The target is a methyltransferase domain protein from Streptomyces.

Target sequence: MGTAWLHSGLGAGARLVTVERDEEIARRAAGVFADDDRVSVLAGDWRLLEQHAPFDVFFCDGGGKRDDPEKVVELLAPGGLLILDDFTPSPHWPPRFGGEVDELRLFYLSHPALDATEVLTTPTSSVVVAARRP

Starting minibinder: QELDFTSEERAKKFYRIFKKLAFKKLESSGEYDSELSSFFDRLAKQFIYSMGRKFKGKFKLSFETLVSVIAALVIKHYNKFKKQ

Computed backbone of the complex, before any changes:
């Protein structure tokens, strides 16, 4: 995992949140960053995110992107970077998942406040990266 | 200074600088691996050029922060790729 890279480049005033679905991974990452109050590592408890908003970098790999996607956009600072990990590639438009249109992915890719694009990373995975417009 | 991804040309400039910094840091950390290097180059380029084609606004992120975020993503997905 590249968490050391993320930590090493974080600017002094930047606020970073990462939401990690796996509790053990979240706990280990939180331990690594325990001395850096710019970094929040959460295991799916999105309500704690509001206390630290707005975020300059929002790295989401958990329930937060699914539970309240409008809130995710709201918590992102203008000019901030949103990373939505853990999508399954779809060869069709609109994107599909589990035999149905992937409304979540479509929501982010078409949101009027975001410049968003999808990047195929492996044969089984893709990431949506987006910047919030001013 | 704010980073600007308003054109593919600016994304290409960012990628050139990104590659120098990320590879230098990767080599010094002892995490270098020729397979990783090849994967890193392709995927980092995909992220950076895709953002340059799509993004119209400026980031409120330092250059160093953006480099770190993209590098972390690439390394995470390289590790996922290796597990196949």
């Amino acid at each position: 995992m590249g968490t050391a890279w993320l930590h090493s480049g974080l600017g002094a005033g930047a606020r970073l949140v990462t939401v990690e679905r796996d509790e053990e991974i979240a706990r280990r990452a939180a331990g690594v960053f325990a001395d850096d109050d710019r970094v929040s590592v959460l295991a799916g408890d999105w309500r704690l995110l509001e206390q630290h908003a707005p975020f300059d970098v929002f790295f989401c790999d958990g329930g937060g992107k699914r539970d309240d996607p409008e809130k995710v956009v709201e918590l992102l600072a203008p000019g901030g970077l949103l990373i939505l990990d853990d999508f399954t590639p779809s060869p069709h438009w609109p994107p599909r998942f589990g035999g149905e249109v992937d409304e979540l992915r479509l929501f982010y890719l078409s949101h009027p406040a975001l410049d968003a694009t999808e990047v195929l990373t492996t044969p089984t995975s893709s990431v949506v990266v987006a910047a919030r417009r001013p | 200074q704010e980073l600007d991804f308003t054109s593919e040309e600016r994304a290409k400039k960012f990628y050139r600088i990104f590659k120098k910094l990320a590879f230098k840091k990767l080599e010094s950390s002892g995490e270098y691996d020729s397979e990783l290097s090849s994967f890193f180059d392709r995927l980092a380029k995909q992220f950076i050029y895709s953002m340059g084609r799509k993004f119209k606004g400026k980031f409120k992120l330092s250059f160093e922060t953006l480099v770190s975020v993209i590098a972390a993503l690439v390394i995470k997905h390289y590790n996922k790729f290796k597990k196949q």

Every structure and outcome here is computed rather than measured, with the effect of each sequence change inferred from a prediction of the complex.

## Step 1

What does S29E+S50Y do to the starting design? Predicted binding is stronger. In helix 2, the binder's S50 only grazes target T117 and V119, whereas tyrosine's ring packs against both, a plausible source of the gain. Position 29 has no steady contact either way, though neither substitution is tested alone. Both enter the template, the best design so far.

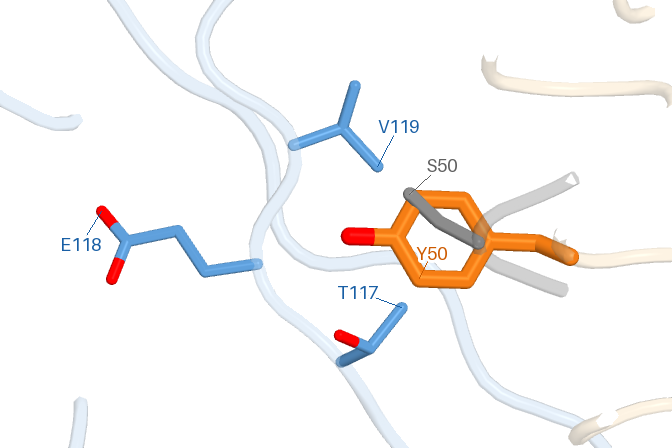
S50Y by target T117, E118 and V119, with the old side chain gray, the new one orange and target residues blue. Here and below, any dashes link polar atoms that lie close in one sampled model; some don't hold up in repeat predictions, and the text doesn't count them.

## Step 2

How does G57R+T65M+F81Y compare? It ranks far lower than the template. The new loop arginine forms a salt bridge with target D115, but in helix 3, M65 trades a hydrogen bond to the target's G11 backbone for packing on L6 and G9. Binder Y81 also loosens the contact with target P123. These losses may outweigh the bridge.

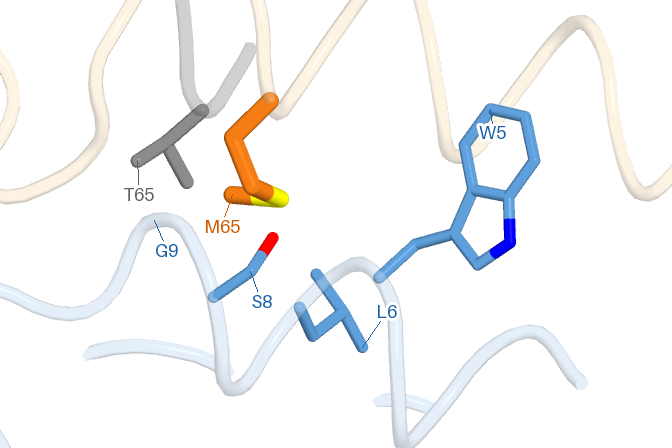
T65M by target W5, L6, S8 and G9, with the old binder overlaid on the new pose.

## Step 3

What about L61V+T65F+V69I, all hydrophobic replacements? Predicted affinity is much lower, and no reliable pose emerges. In the template, binder L61 and V69 share target V57 and L81, so reshaping both may spoil a joint fit. Phenylalanine also lacks T65's hydrogen-bonding hydroxyl.

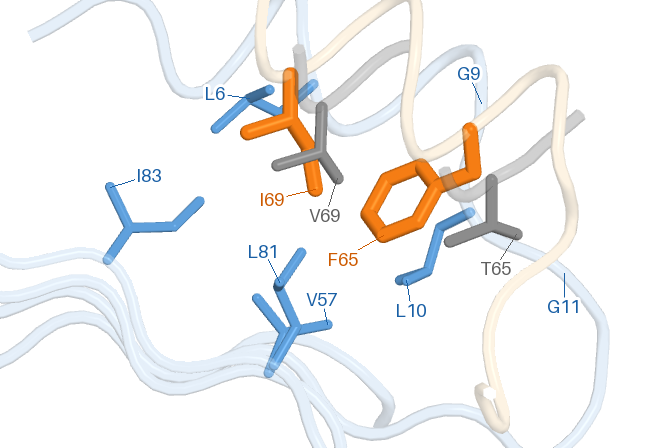
T65F and V69I by target L6, G9, L10, G11, V57, L81 and I83.

## Step 4

Where does K60V+E64N+K80N lead? It is predicted to destabilize the complex greatly, leaving the pose uncertain. The template's K60 packs on target G79 and bonds to it backbone to backbone, an arrangement branched valine might disturb. Neutral N80 cannot keep the salt bridge to target D85, while binder E64 had little contact to lose.

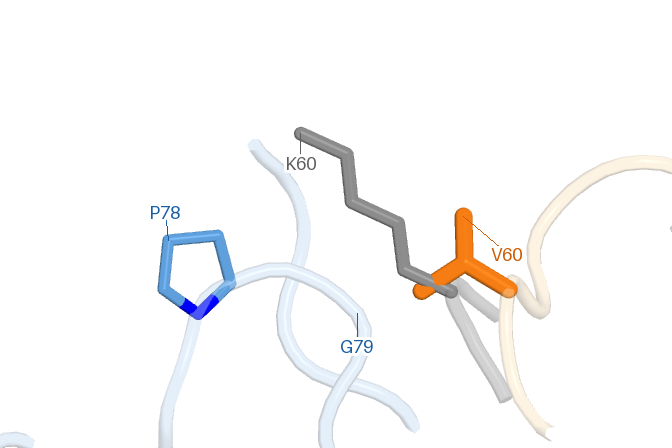
K60V by target P78 and G79.

## Step 5

And R42L+L61V+A72I? Predicted binding is much weaker. In helix 2, L42 loses arginine's hydrogen bond to the target's T121 backbone. The shorter V61 keeps target D56 but no longer reaches V57 or L81, and bulkier I72 exchanges target L6 for F33. Lost hydrophobic packing probably contributes.

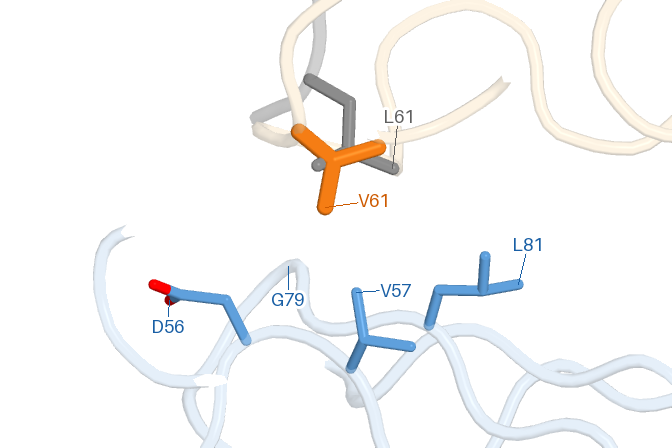
L61V by target D56, V57, G79 and L81.

## Step 6

How does F39W+F55Q+L61V fare? It ranks far lower, with no dependable placement of the binder. The template's loop residue F55 spreads across target D115, T117, V129, A130 and A131, and polar glutamine seems a poor replacement for that ring. However, binder L61 shortens too, and F39 grows beside target T122.

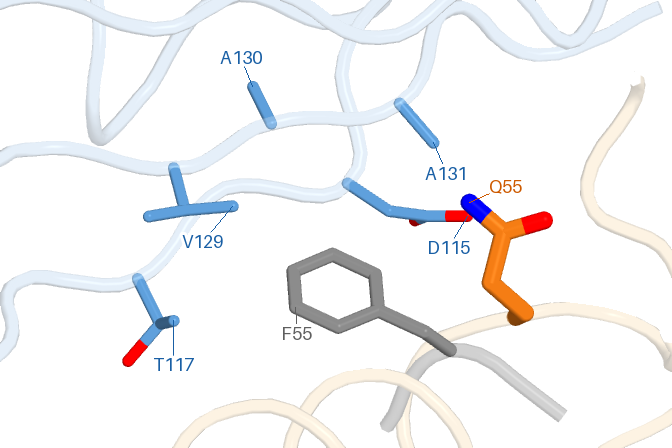
F55Q by target D115, T117, V129, A130 and A131.

## Step 7

What follows from F47L+L73H+K80Q? The set is predicted to weaken binding sharply, and the pose is unresolved. Binder L73 in helix 3 had rested on target F59, I83 and V127, a greasy patch unlikely to welcome histidine. Q80 gives up the charge that paired with target D85, and L47 removes a ring from target V119 and V129.

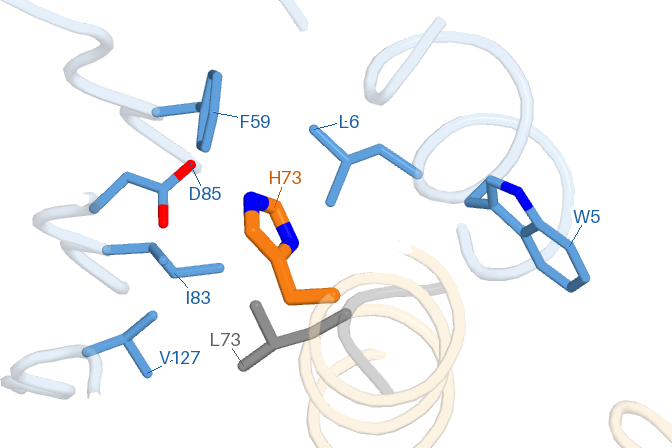
L73H by target W5, L6, F59, I83, D85 and V127.

## Step 8

What happens with K25P+S68G? Predicted affinity falls a long way. Binder S68 had packed on target G9, whereas glycine only brushes V32 and F33, and binder V69 loses target L6. Position 25 has no steady contact before or after, but proline and glycine both tend to unsettle helices, so helices 1 and 3 may suffer.

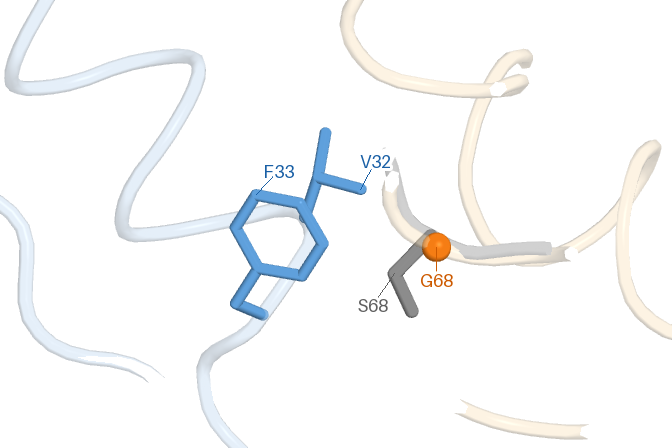
S68G by target V32 and F33, with the old binder overlaid on the new pose.

## Step 9

Does Y50E+A71L help or hurt? Predicted binding is weaker. Binder E50 still packs on target T117 and V119, even adding a hydrogen bond to T117, and position 71 has no steady contact in either form. These contacts do not explain the decline, though binder K54's loss of target A116 might contribute.

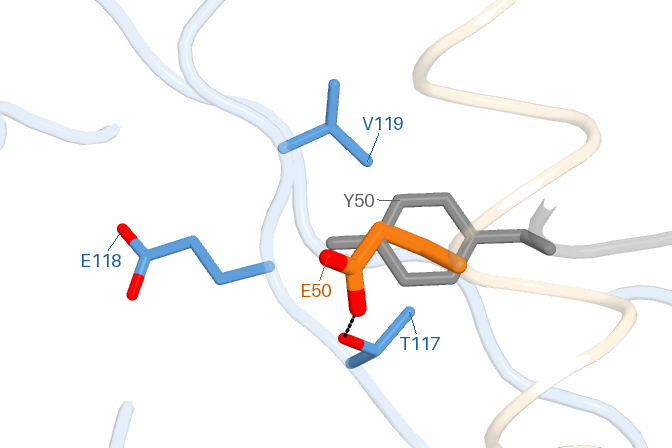
Y50E by target T117, E118 and V119.

## Step 10

Where does L43I+Y50S+A72M rank? Far below the template. Binder I43 keeps the contact with target T121, while S50 gives up tyrosine's packing. The long M72 reaches target F59 instead of L6, and binder T65 loses its hydrogen bond, suggesting that extra bulk displaces helix 3.

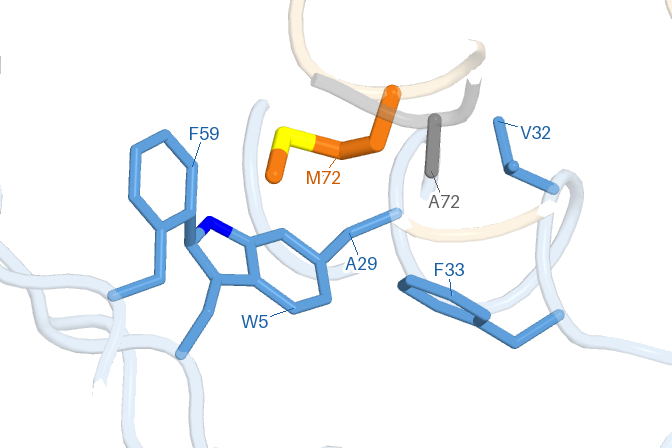
A72M by target W5, A29, V32, F33 and F59, with the old binder overlaid on the new pose.

## Step 11

What does F47L+Y50S+F59L bring? It is predicted to stabilize the complex, although each new side chain touches less. L47 keeps only target V119, S50 skims T117 and V119, and the loop's L59 keeps only A131. Meanwhile, in helix 1, binder K25 regains a hydrogen bond to target S8 and L26 returns to W5. Smaller residues may let the whole binder settle differently, and tyrosine at 50 is evidently dispensable here. This becomes the template.

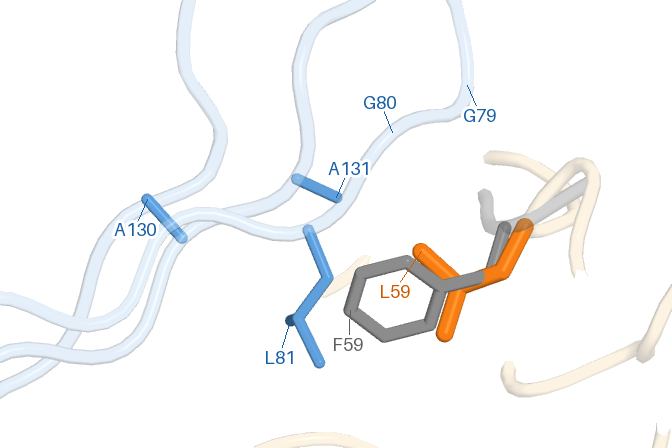
F59L by target G79, G80, L81, A130 and A131.

## Step 12

How is the conservative pair V69I+F81Y received? It ranks lower. I69 keeps target L6 and V57 but trades I83 for L81, while Y81 still packs on target P123. Binder K25 and L26 lose their contacts with target S8 and W5, so a small change in fit may travel to helix 1.

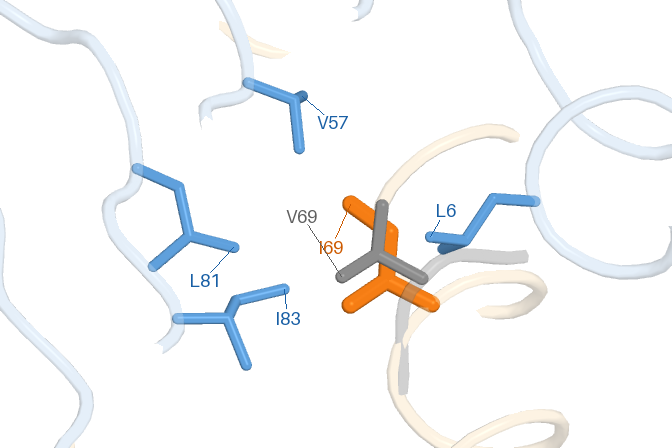
V69I by target L6, V57, L81 and I83.

## Step 13

What comes of K60P+T65M+S68G? Predicted binding is far weaker. P60 still touches target G79 but loses the backbone hydrogen bond, which proline cannot donate. G68 forfeits serine's bonds to the target's W5 and G9 backbone. M65 swaps its bond to target G11 for a backbone bond to G9 and added packing, apparently too little compensation.

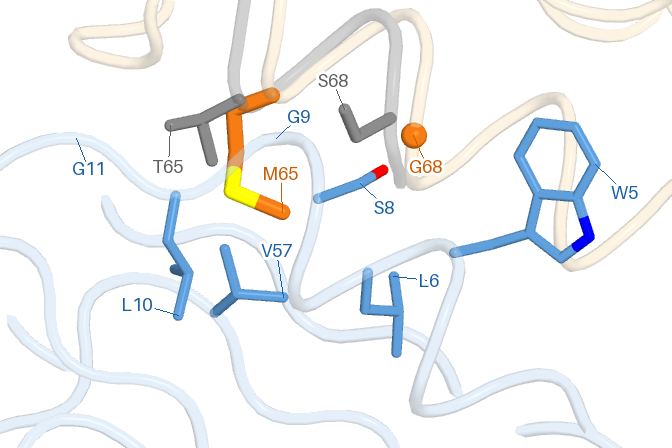
T65M and S68G by target W5, L6, S8, G9, L10, G11 and V57.

## Step 14

What of A22L+L59N+L73F? It ranks far lower and yields no trustworthy pose. Phenylalanine may crowd the site leucine filled at target F59, I83 and V127, and binder N59 offers a polar group to target A131. The enlarged position 22 had scarcely met target W5. Any of these could contribute.

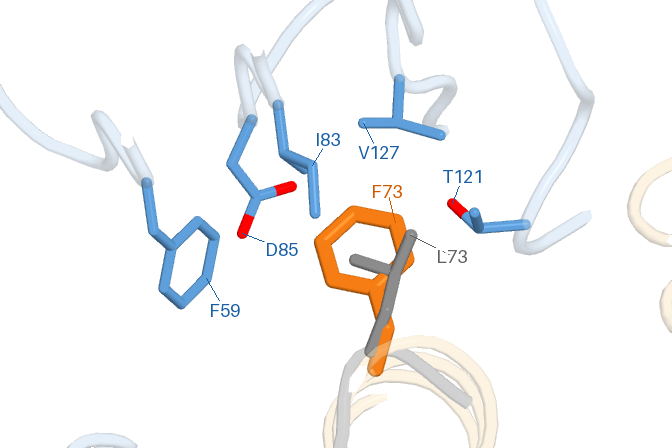
L73F by target F59, I83, D85, T121 and V127.

## Step 15

How does L47S+L59D affect the complex? It is predicted to destabilize it severely. S47 hardly reaches target V119, and D59 loses target A131. The binder shifts, gaining contacts around target L120, T122 and P123 while its K25 and L26 leave W5. Both positions accept phenylalanine or leucine, so hydrophobic character is probably what is missed.

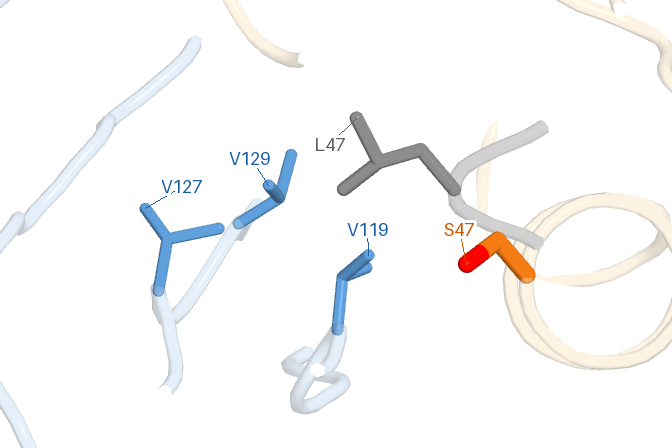
L47S by target V119, V127 and V129.

## Step 16

What is the effect of L61N+F81W? Predicted affinity drops steeply, with no convincing pose. Asparagine is likely a poor match for target V57 and L81, which leucine covered, although tryptophan could also be too large against target P123.

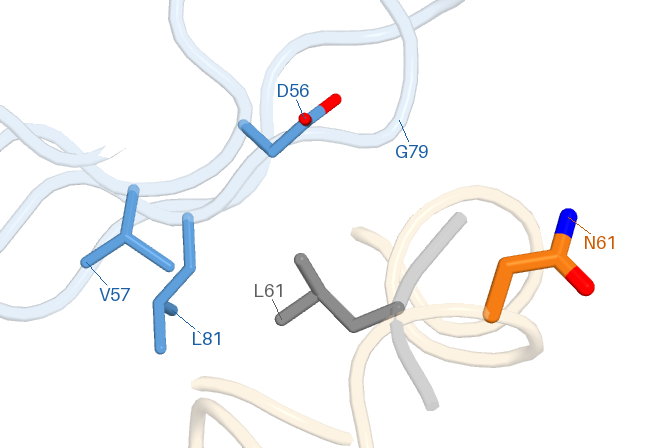
L61N by target D56, V57, G79 and L81, with the variant overlaid on the earlier pose.

## Step 17

How does L66Y+H77N turn out? The pair is predicted to weaken binding greatly. In helix 3, Y66 turns a glancing contact with target L81 into packing. N77 keeps histidine's hydrogen bond to target T121 but loses D85, and helix 1 contacts with target W5 and S8 disappear. The lost link to D85, or crowding by tyrosine, may be responsible.

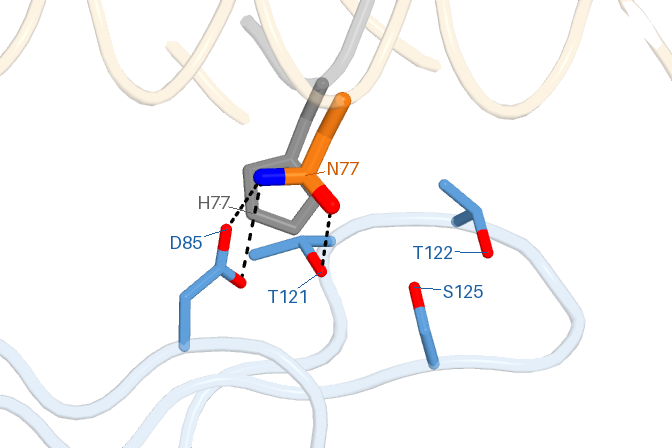
H77N by target D85, T121, T122 and S125.

## What the target wants

The best design is the template from step 11, carrying S29E+F47L+F59L. It ranks higher than the start, with a confidently predicted interface.

Final sequence: QELDFTSEERAKKFYRIFKKLAFKKLESEGEYDSELSSFFDRLAKQLIYSMGRKFKGKLKLSFETLVSVIAALVIKHYNKFKKQ

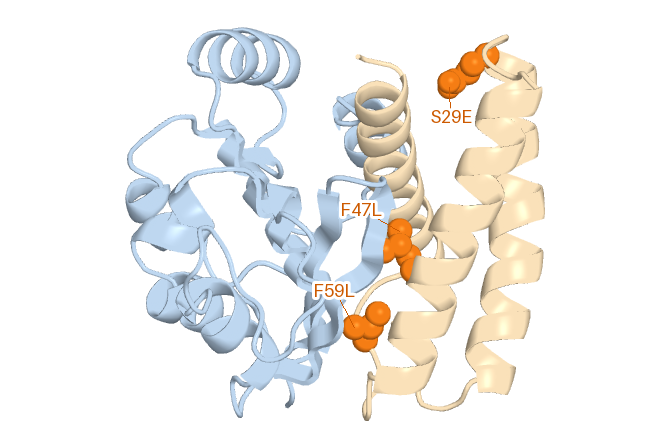
The final complex, with the target pale blue, the binder pale orange and side chains that differ from the start as orange spheres.

Since substitutions always came in groups, preferences at single positions remain inferences. The predictions favor a closely fitted hydrophobic center: binder F55 over target V129 to A131, L61 on V57 and L81, V69 on L6, V57 and I83, and L73 on F59, I83 and V127. Leucine serves at binder 47 and 59, small alanine suits 72, and L26 and I75 cover target W5.

Around this center, they favor keeping binder R42, K60, T65 and S68 for hydrogen bonds to the target's backbone. Binder K76 and K80 supply positive charge for target D61, D85 and D86, while H77 links D85 and T121.

They disfavor polar residues at the hydrophobic positions, a shorter side chain at 61, added bulk at 69, 72 or 73, and glycine or proline at the sites where they were tried. More contact from one side chain does not reliably raise predicted affinity, and the fit of the whole binder appears to matter more.